Client: The target is a cysteine methyltransferase from Candidatus Jorgensenbacteria.

Target sequence: MKKKLSFKEKVWTAAKFIPPGKVSTYKEISRIINQPQAFRAVGQALNKNKNLYPPKFSGKILAGEKIPCHRVIRSSGFIGGYVKGQREKIRILKKEGVQIKNCRIDLKRFCFIFGSKNIRRFGKLK

Starting minibinder: SEEEGEFVEENLIAFAAFFDAQARYQREGRARGLSPALERQIRQAVRDAREGSSRYAARFGDSPEGRFVRRESERKIDRFEREVYA

Folding the sequences together gives this model.
Amino acid sequence: MKKKLSFKEKVWTAAKFIPPGKVSTYKEISRIINQPQAFRAVGQALNKNKNLYPPKFSGKILAGEKIPCHRVIRSSGFIGGYVKGQREKIRILKKEGVQIKNCRIDLKRFCFIFGSKNIRRFGKLK
Amino acid sequence: SEEEGEFVEENLIAFAAFFDAQARYQREGRARGLSPALERQIRQAVRDAREGSSRYAARFGDSPEGRFVRRESERKIDRFEREVYA
């Protein structure tokens, strides 16, 4: 039988596709996982995820690629929360080449869109 | 639509299985080598993820963003195979 994904697993799997130097939004993730009204729950699944990094001296095998929770922000362009605090989220995003001014990111430049039918959100009418 | 939701979920399942195989390899295979069961899991997960990437491209790949998502999934798969077999 095929494994059924929990809500958090869908959110985390979708987030793993966002490359460094790009961001997505809680709203975009909620649409991609086919639960478009669930963007607050998406934020909770990402912003409270303590499994971002394994302890570097634990010797334990990682759960695949790190979940880039820091690359998911609000649809307003505002950074939003992060498990290690907003300052750390900003630091990592800047290291990846994302420009941030007043805790906001220009989504027209930095937003990663998962599919062609969803690319109209920034800069175009529906 | 329901059809788009089922398609997206099927591909998310394939990629979740791929990431699970990655995690298991990092937990077990990197230190101890590939058991037959782990190798079978990796082969199956890679095959399913490549099929998912191809189906995604066939359905959503006309846009620059769709092509980018496909390339990123394939890049992740290729990197993992190099890590396992290099």

Consultant: All structures and binding effects here are a model's predictions, presumably reasonable guesses but never measurements.

Client: The first step mutates the binder from A to Y at position 23 and Y to T at 56. A23 grazes target L62, A63 and G64; Y56 hydrogen-bonds to the backbone of target F114. How is the thermodynamic favourability of binding affected?

Consultant: It is predicted to be essentially unaffected, so the start remains the incumbent. The binder shifts, Y23 rests on target A63, and T56 finds no lasting partner. The gain and loss may cancel.

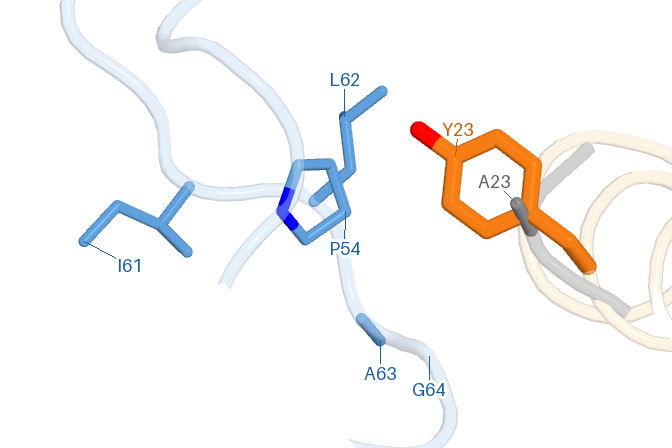
A to Y at binder position 23 near target L62, A63 and G64, with the old side chain gray, the new orange and the target blue. Throughout, dashed lines are the polar contacts of just the one model drawn; the discussion ignores those that don't recur across predictions.

Client: Next come F to S at position 15 and F to Y at 68. F15 lies against target F17, and F68 against target P19 and F112. Any binding benefit?

Consultant: None. The pair is a large predicted liability and is dropped. No reliable binding arrangement emerges. Serine plausibly leaves a hydrophobic patch uncovered, though this step cannot separate the mutations.

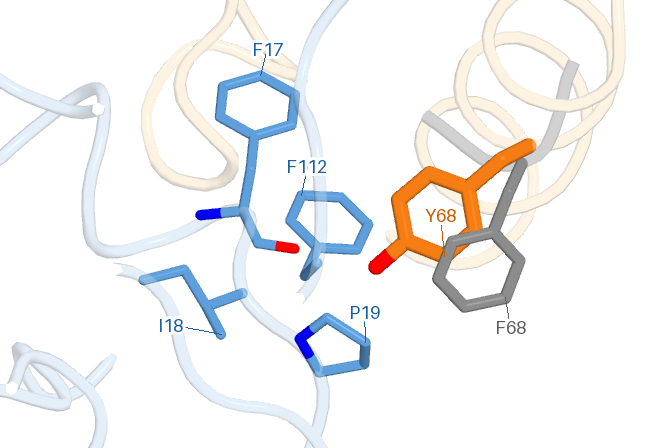
F to Y at position 68, overlaid on the earlier pose, near target P19 and F112.

Client: Predict the direction in which N to F at position 11 shifts affinity. N11, on the first helix, has no steady target contact.

Consultant: Upward; predicted affinity rises, making this the incumbent. The binder repositions, with F11 against target F17 and F114, and its V8 also reaching F114. A ring probably buries this aromatic surface better than a small polar amide does.

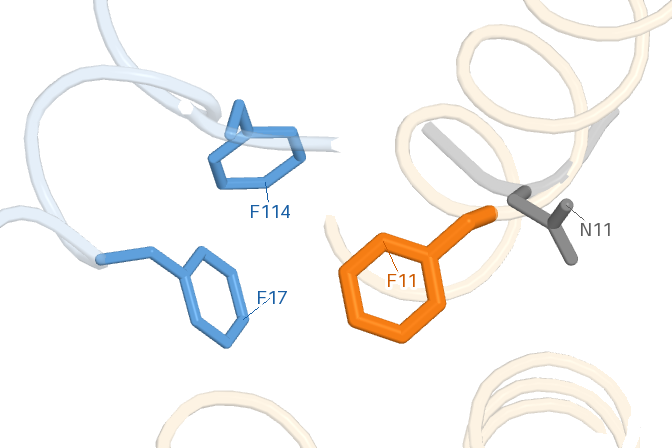
N to F at position 11, beside target F17 and F114.

Client: Now F to L at position 19 and K to L at 76. F19 touches target T13, K16 and E65; K76 touches target F17 and forms a salt bridge with target E65. Is the pair expected to enhance or reduce affinity?

Consultant: It is expected to reduce it, so the incumbent stays. The binder shifts, L19 moves to target F57 and L62, and L76 only skims the surface. Losing the ring, the salt bridge or both could be responsible.

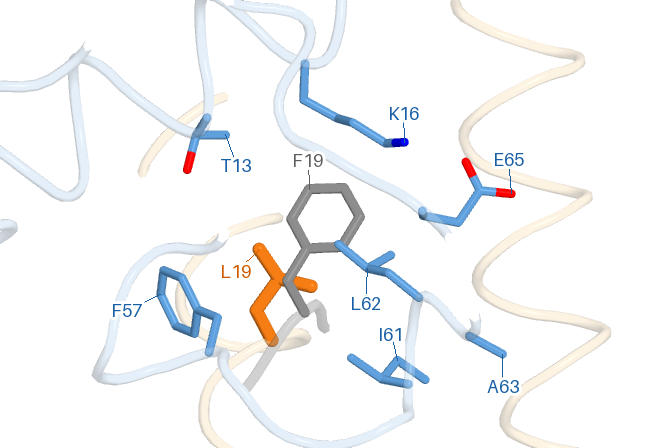
F to L at position 19, with target T13, K16, F57, L62 and E65.

Client: Take G to Q at position 5 and K to R at 76. G5 has no regular partner, while K76 still meets target F17 and E65. Do these leave binding unchanged?

Consultant: No, predicted binding goes up, and both are carried forward. Q5 hydrogen-bonds to the backbone of target R31. R76 keeps the salt bridge and bonds to the backbone of target K16, while binder Q26 gains a bond to that of target G64. Arginine's branched tip can serve several acceptors, but either mutation could supply the gain.

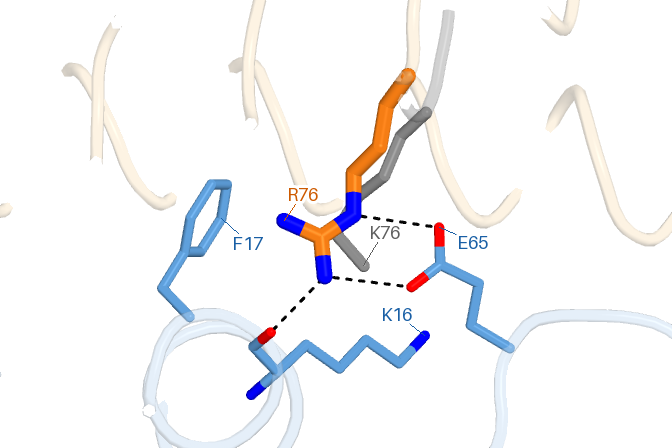
K to R at position 76, with target K16, F17 and E65.

Client: I only have budget for variants that improve binding. L12 sits on target T13 and A14, and F19 on target T13, K16, F17 and E65. Does L to M at position 12 with F to L at 19 qualify?

Consultant: It doesn't; predicted binding falls sharply, and no convincing complex forms. Both replacements are hydrophobic, which suggests that shape matters here as well as greasiness.

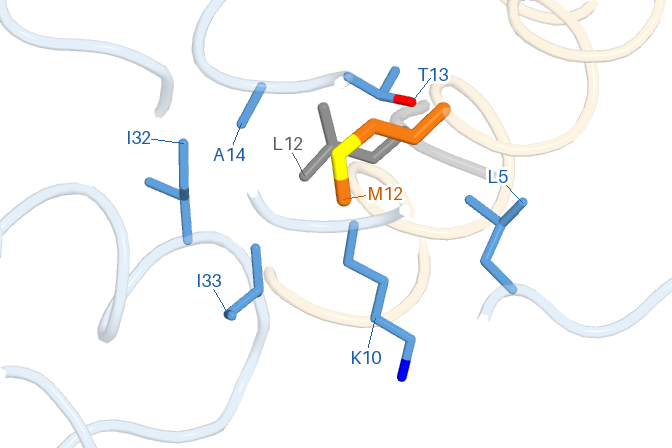
L to M at position 12, near target T13 and A14.

Client: What about F to I at position 11 and E to G at 65? F11 contacts target F17, and the binder's E65 contacts target F112. How does binding favourability respond?

Consultant: It goes down in the prediction, so neither is kept. I11 still reaches target F17, but G65 merely brushes target I113, and the bond from binder Q26 disappears. Less buried surface, or glycine loosening the third helix, could explain it.

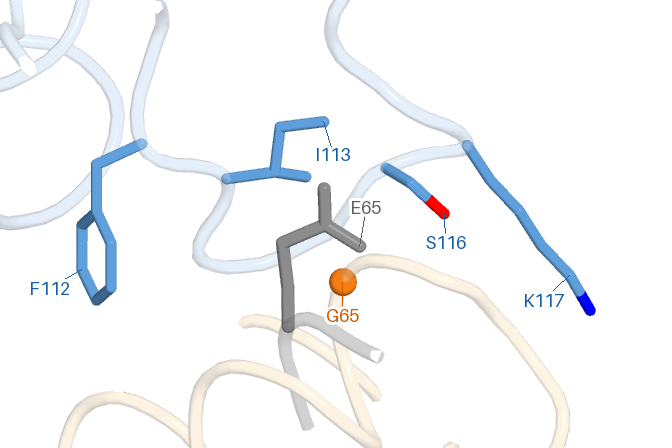
E to G at binder position 65, near target F112 and I113.

Client: Any benefit from A to G at position 16 with F to N at 19? A16 rests on target L5, and F19 spans target T13, K16, F17 and E65.

Consultant: None. They are a severe predicted liability, leaving no trustworthy placement, and the incumbent stands. Both remove nonpolar surface from the first helix, and glycine may also destabilize it.

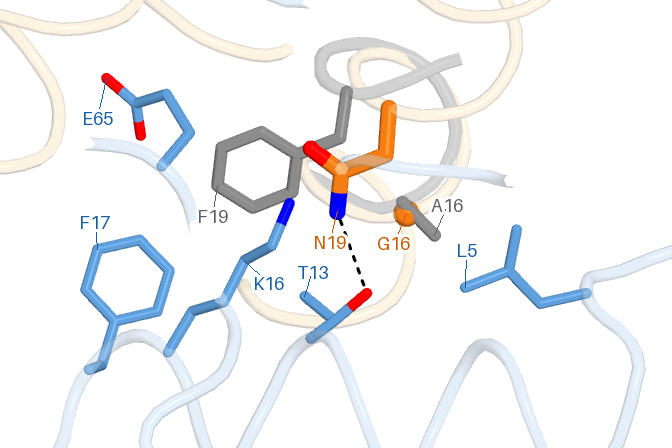
F to N at position 19 and A to G at 16, with target L5, T13, K16 and F17.

Client: E4 touches target I119. Which way does E to K at position 4 shift affinity?

Consultant: Neither way; affinity is likely unchanged, and so is the incumbent. K4 hydrogen-bonds to target S116, while binder Q5 and F19 lose some packing. Tolerating a charge reversal suggests a peripheral position.

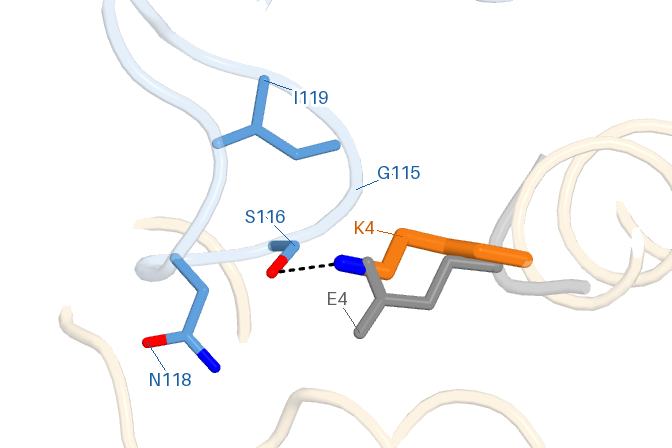
E to K at position 4, near target S116 and I119.

Client: The binder's E65 lies against target F112. Is E to V at position 65 expected to be enhancing or reducing?

Consultant: Expected to be reducing, so it is discarded. V65 still touches F112, but binder Q26 and Y56 lose their bonds to the target backbone, and F19 leaves target F17. Valine suits helices poorly and may disturb how the binder sits.

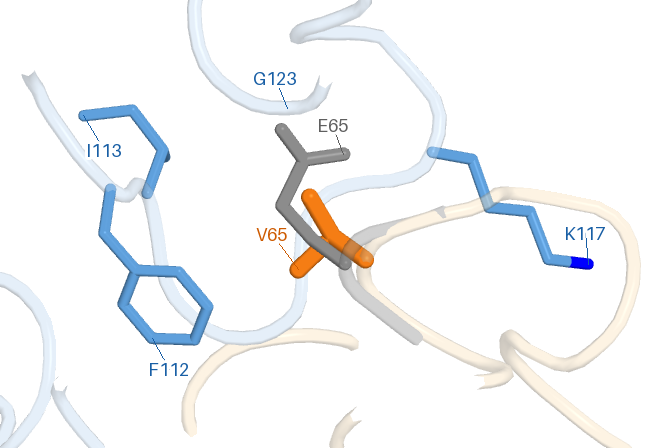
E to V at binder position 65, near target F112 and I113.

Client: Consider Q to E at position 5, F to R at 68 and F to W at 80. Q5 bonds to target R31, F68 covers target P19 and F112, and F80 has no stable target contact. Is binding unchanged?

Consultant: No, modelled binding goes down, and the incumbent holds. The pose moves: E5 meets target N34, R68 retains only F112, and W80 stays unengaged. Losing the ring against proline may hurt, though no mutation is isolated.

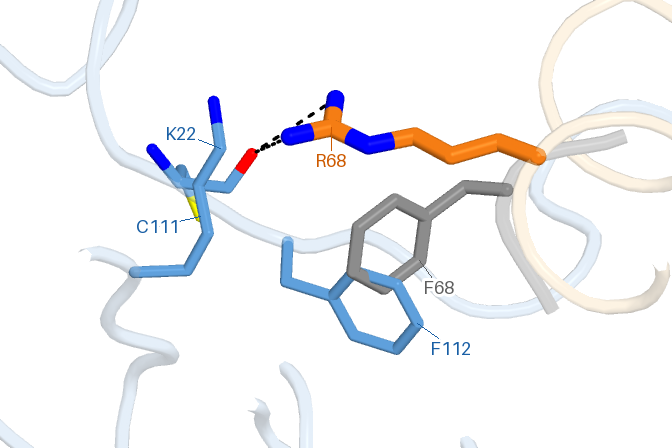
F to R at position 68, with the old binder overlaid on the new pose, near target C111 and F112.

Client: F15 contacts target F17, and F68 contacts target P19 and F112. Does F to W at position 15 with F to Y at 68 earn my budget?

Consultant: It qualifies; predicted binding goes up, giving a new incumbent. W15 and Y68 keep the same partners, so the contacts alone don't explain the gain, though tryptophan may bury more surface. Since Y68 is accommodated here, S15 looks the likelier culprit in the second step.

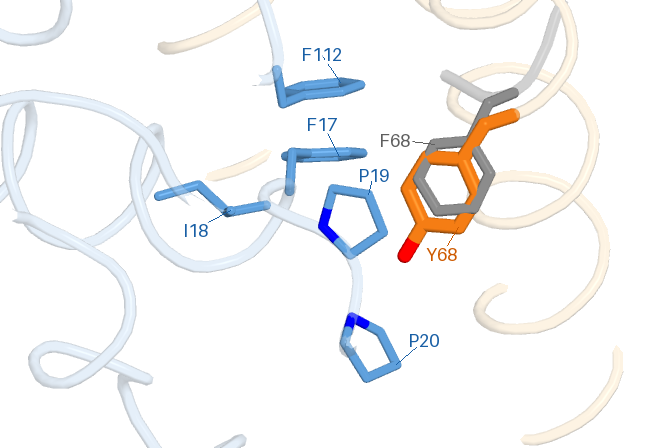
F to Y at position 68, with target F17, P19 and F112.

Client: Next are E to K at position 4 and Y to L at 68. E4 now has no persistent partner; Y68 lies on target P19 and F112. What happens to binding favourability?

Consultant: It is computed to stay about level, so the incumbent remains. K4 grazes target G115. L68 loses P19 but keeps F112, which binder V69 now also touches. Hydrophobic cover of F112 may matter more than having a ring.

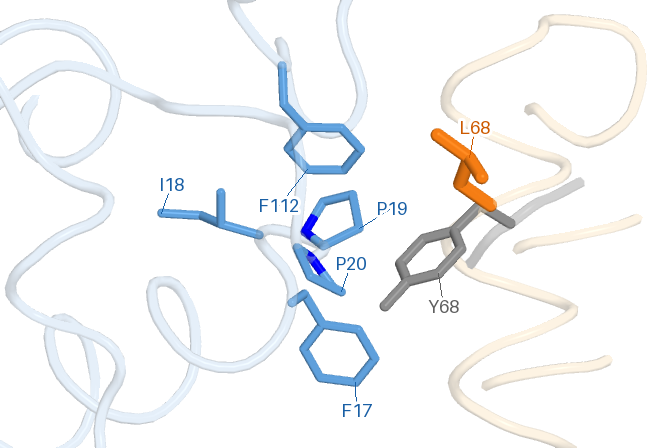
Y to L at position 68, near target P19 and F112.

Client: Any benefit from D to A at position 20 and E to D at 65? D20 forms a salt bridge with target K3 but sits near target E9, another acid. Binder E65 touches target F112.

Consultant: No predicted benefit, no harm, and neither is adopted. A20 gives up both the attraction and the repulsion. D65 touches target F112 and I113, bonds to the I113 backbone and pairs with target K22. Those additions bring no net gain in this combination.

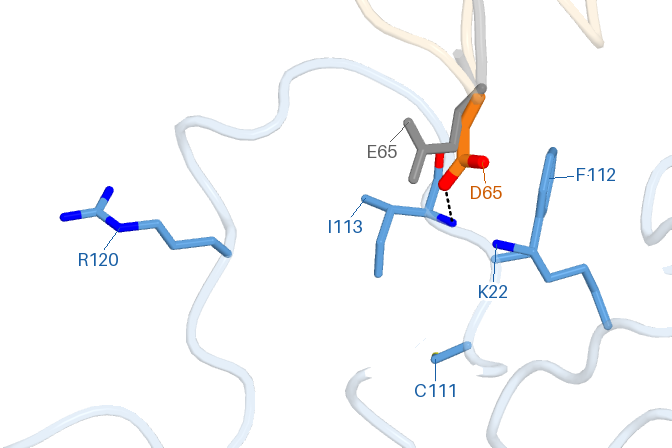
E to D at binder position 65, with target K22, F112 and I113.

Client: Predict the direction for L to S at position 12, F to Q at 19 and Y to V at 56. L12 contacts target T13 and A14; F19, target T13, K16, F17 and E65; and Y56 bonds to the backbone of target G115.

Consultant: Steeply downward; affinity likely drops, and the incumbent is retained. The model cannot place this binder with confidence. Turning two hydrophobic residues polar probably undermines the first helix's binding face.

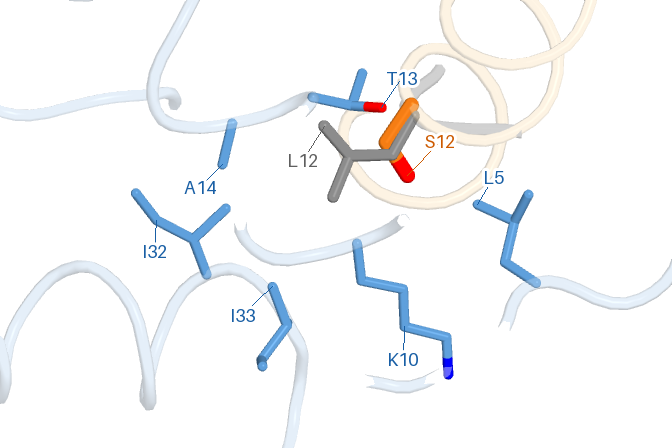
L to S at position 12, overlaid on the earlier pose, near target T13 and A14.

Client: Is F to L at position 19 with R to H at 59 enhancing or reducing? F19 has those same partners, and R59 has no consistent one.

Consultant: Expected to be strongly reducing, so we keep the incumbent. The binder shifts, L19 holds only target K16, and H59 barely reaches target K117. Binder R76 also loses its salt bridge. F19 is never mutated alone, but every variant lacking it fares worse, suggesting that its ring anchors the interface.

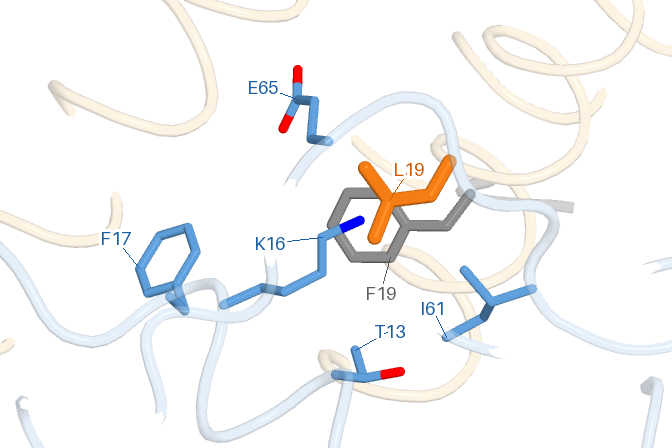
F to L at position 19, with target T13, K16, F17 and E65.

Client: Now E to D at positions 4, 39 and 65. Of these, only binder E65 has a steady partner, target F112. Do they leave binding unchanged?

Consultant: No, predicted binding goes up, and all three join the incumbent. D4 skims target G115 and D39 makes no lasting contact. D65 touches target F112 and I113 and bonds to the I113 backbone, while binder Q22 gains a bond to target E65. The shorter acid may fit that loop better, but its earlier combination was neutral, so the credit is uncertain.

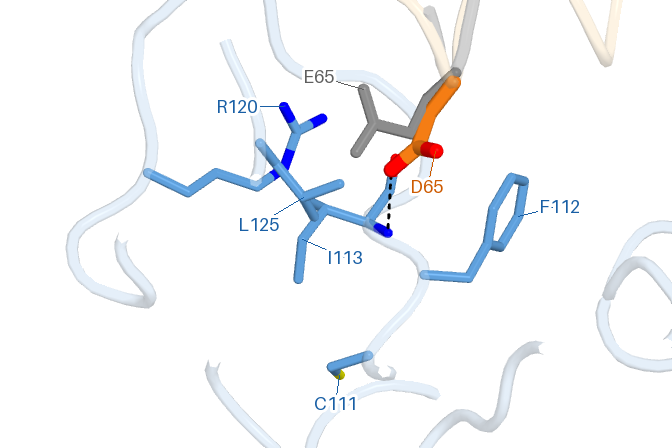
E to D at binder position 65, with target F112 and I113.

Client: Q26 hydrogen-bonds to the backbone of target G64. Does Q to E at position 26 qualify for my budget?

Consultant: It doesn't; predicted binding is flat. E26 loses that bond, and binder A23 slips off target A63. Glutamate lacks the amide's hydrogen donor, but the bond is apparently worth little.

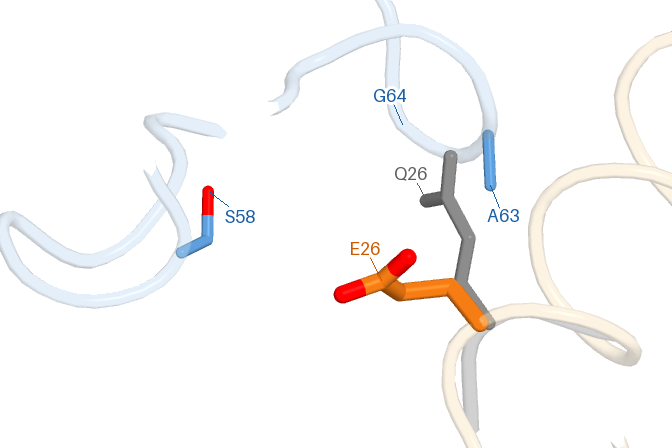
Q to E at position 26, near target A63 and G64.

Client: How is binding favourability affected by V to L at position 46 and V to A at 84? Neither valine steadily touches the target.

Consultant: It is predicted to be unaffected, and the incumbent stays. Neither replacement engages the target, so these look like tolerated changes outside the interface.

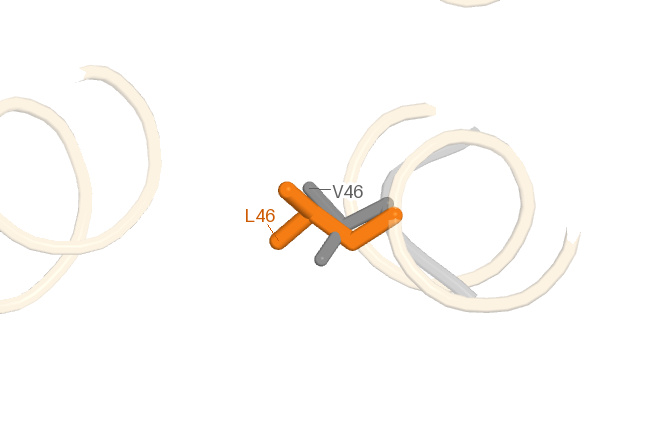
V to L at position 46, with no target residue near enough to draw.

Client: Which design comes out best?

Consultant: The incumbent, carrying D4, Q5, F11, W15, D39, D65, Y68 and R76. It is predicted to bind far better than the start, with a confidently modelled interface.

Final sequence: SEEDQEFVEEFLIAWAAFFDAQARYQREGRARGLSPALDRQIRQAVRDAREGSSRYAARFGDSPDGRYVRRESERRIDRFEREVYA

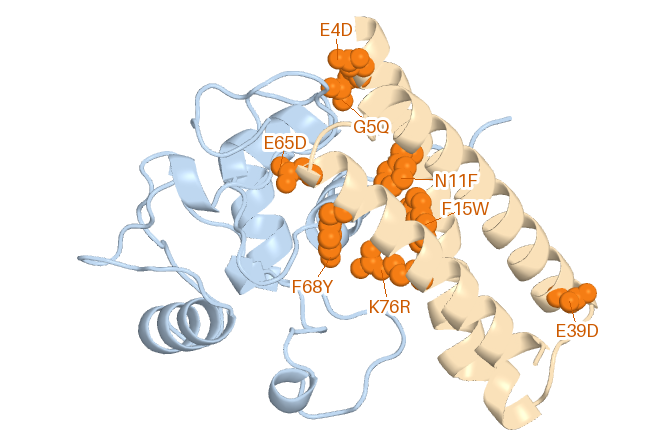
The final complex, with the target pale blue, the binder pale orange and the mutated side chains as orange spheres.

Client: What does this target want from a binder?

Consultant: The predictions favor a hydrophobic first helix with aromatics around target F17: F11, which also reaches target F114, W15, and especially F19. L12 against target T13 and A14, and A16 against target L5, look worth preserving, though they are only mutated alongside F19.

On the third helix, they favor an aromatic or leucine at 68 over target F112, an acid at 65 beside the loop containing target I113, and a positive residue at 76, arginine in the best design, facing target E65.

Binder positions 4, 26, 46 and 84 appear tolerant. The predictions argue against shrinking F19, putting small or polar residues on the first helix's hydrophobic face, and placing valine or possibly glycine at 65. An extra hydrogen bond at the rim does not by itself promise a gain.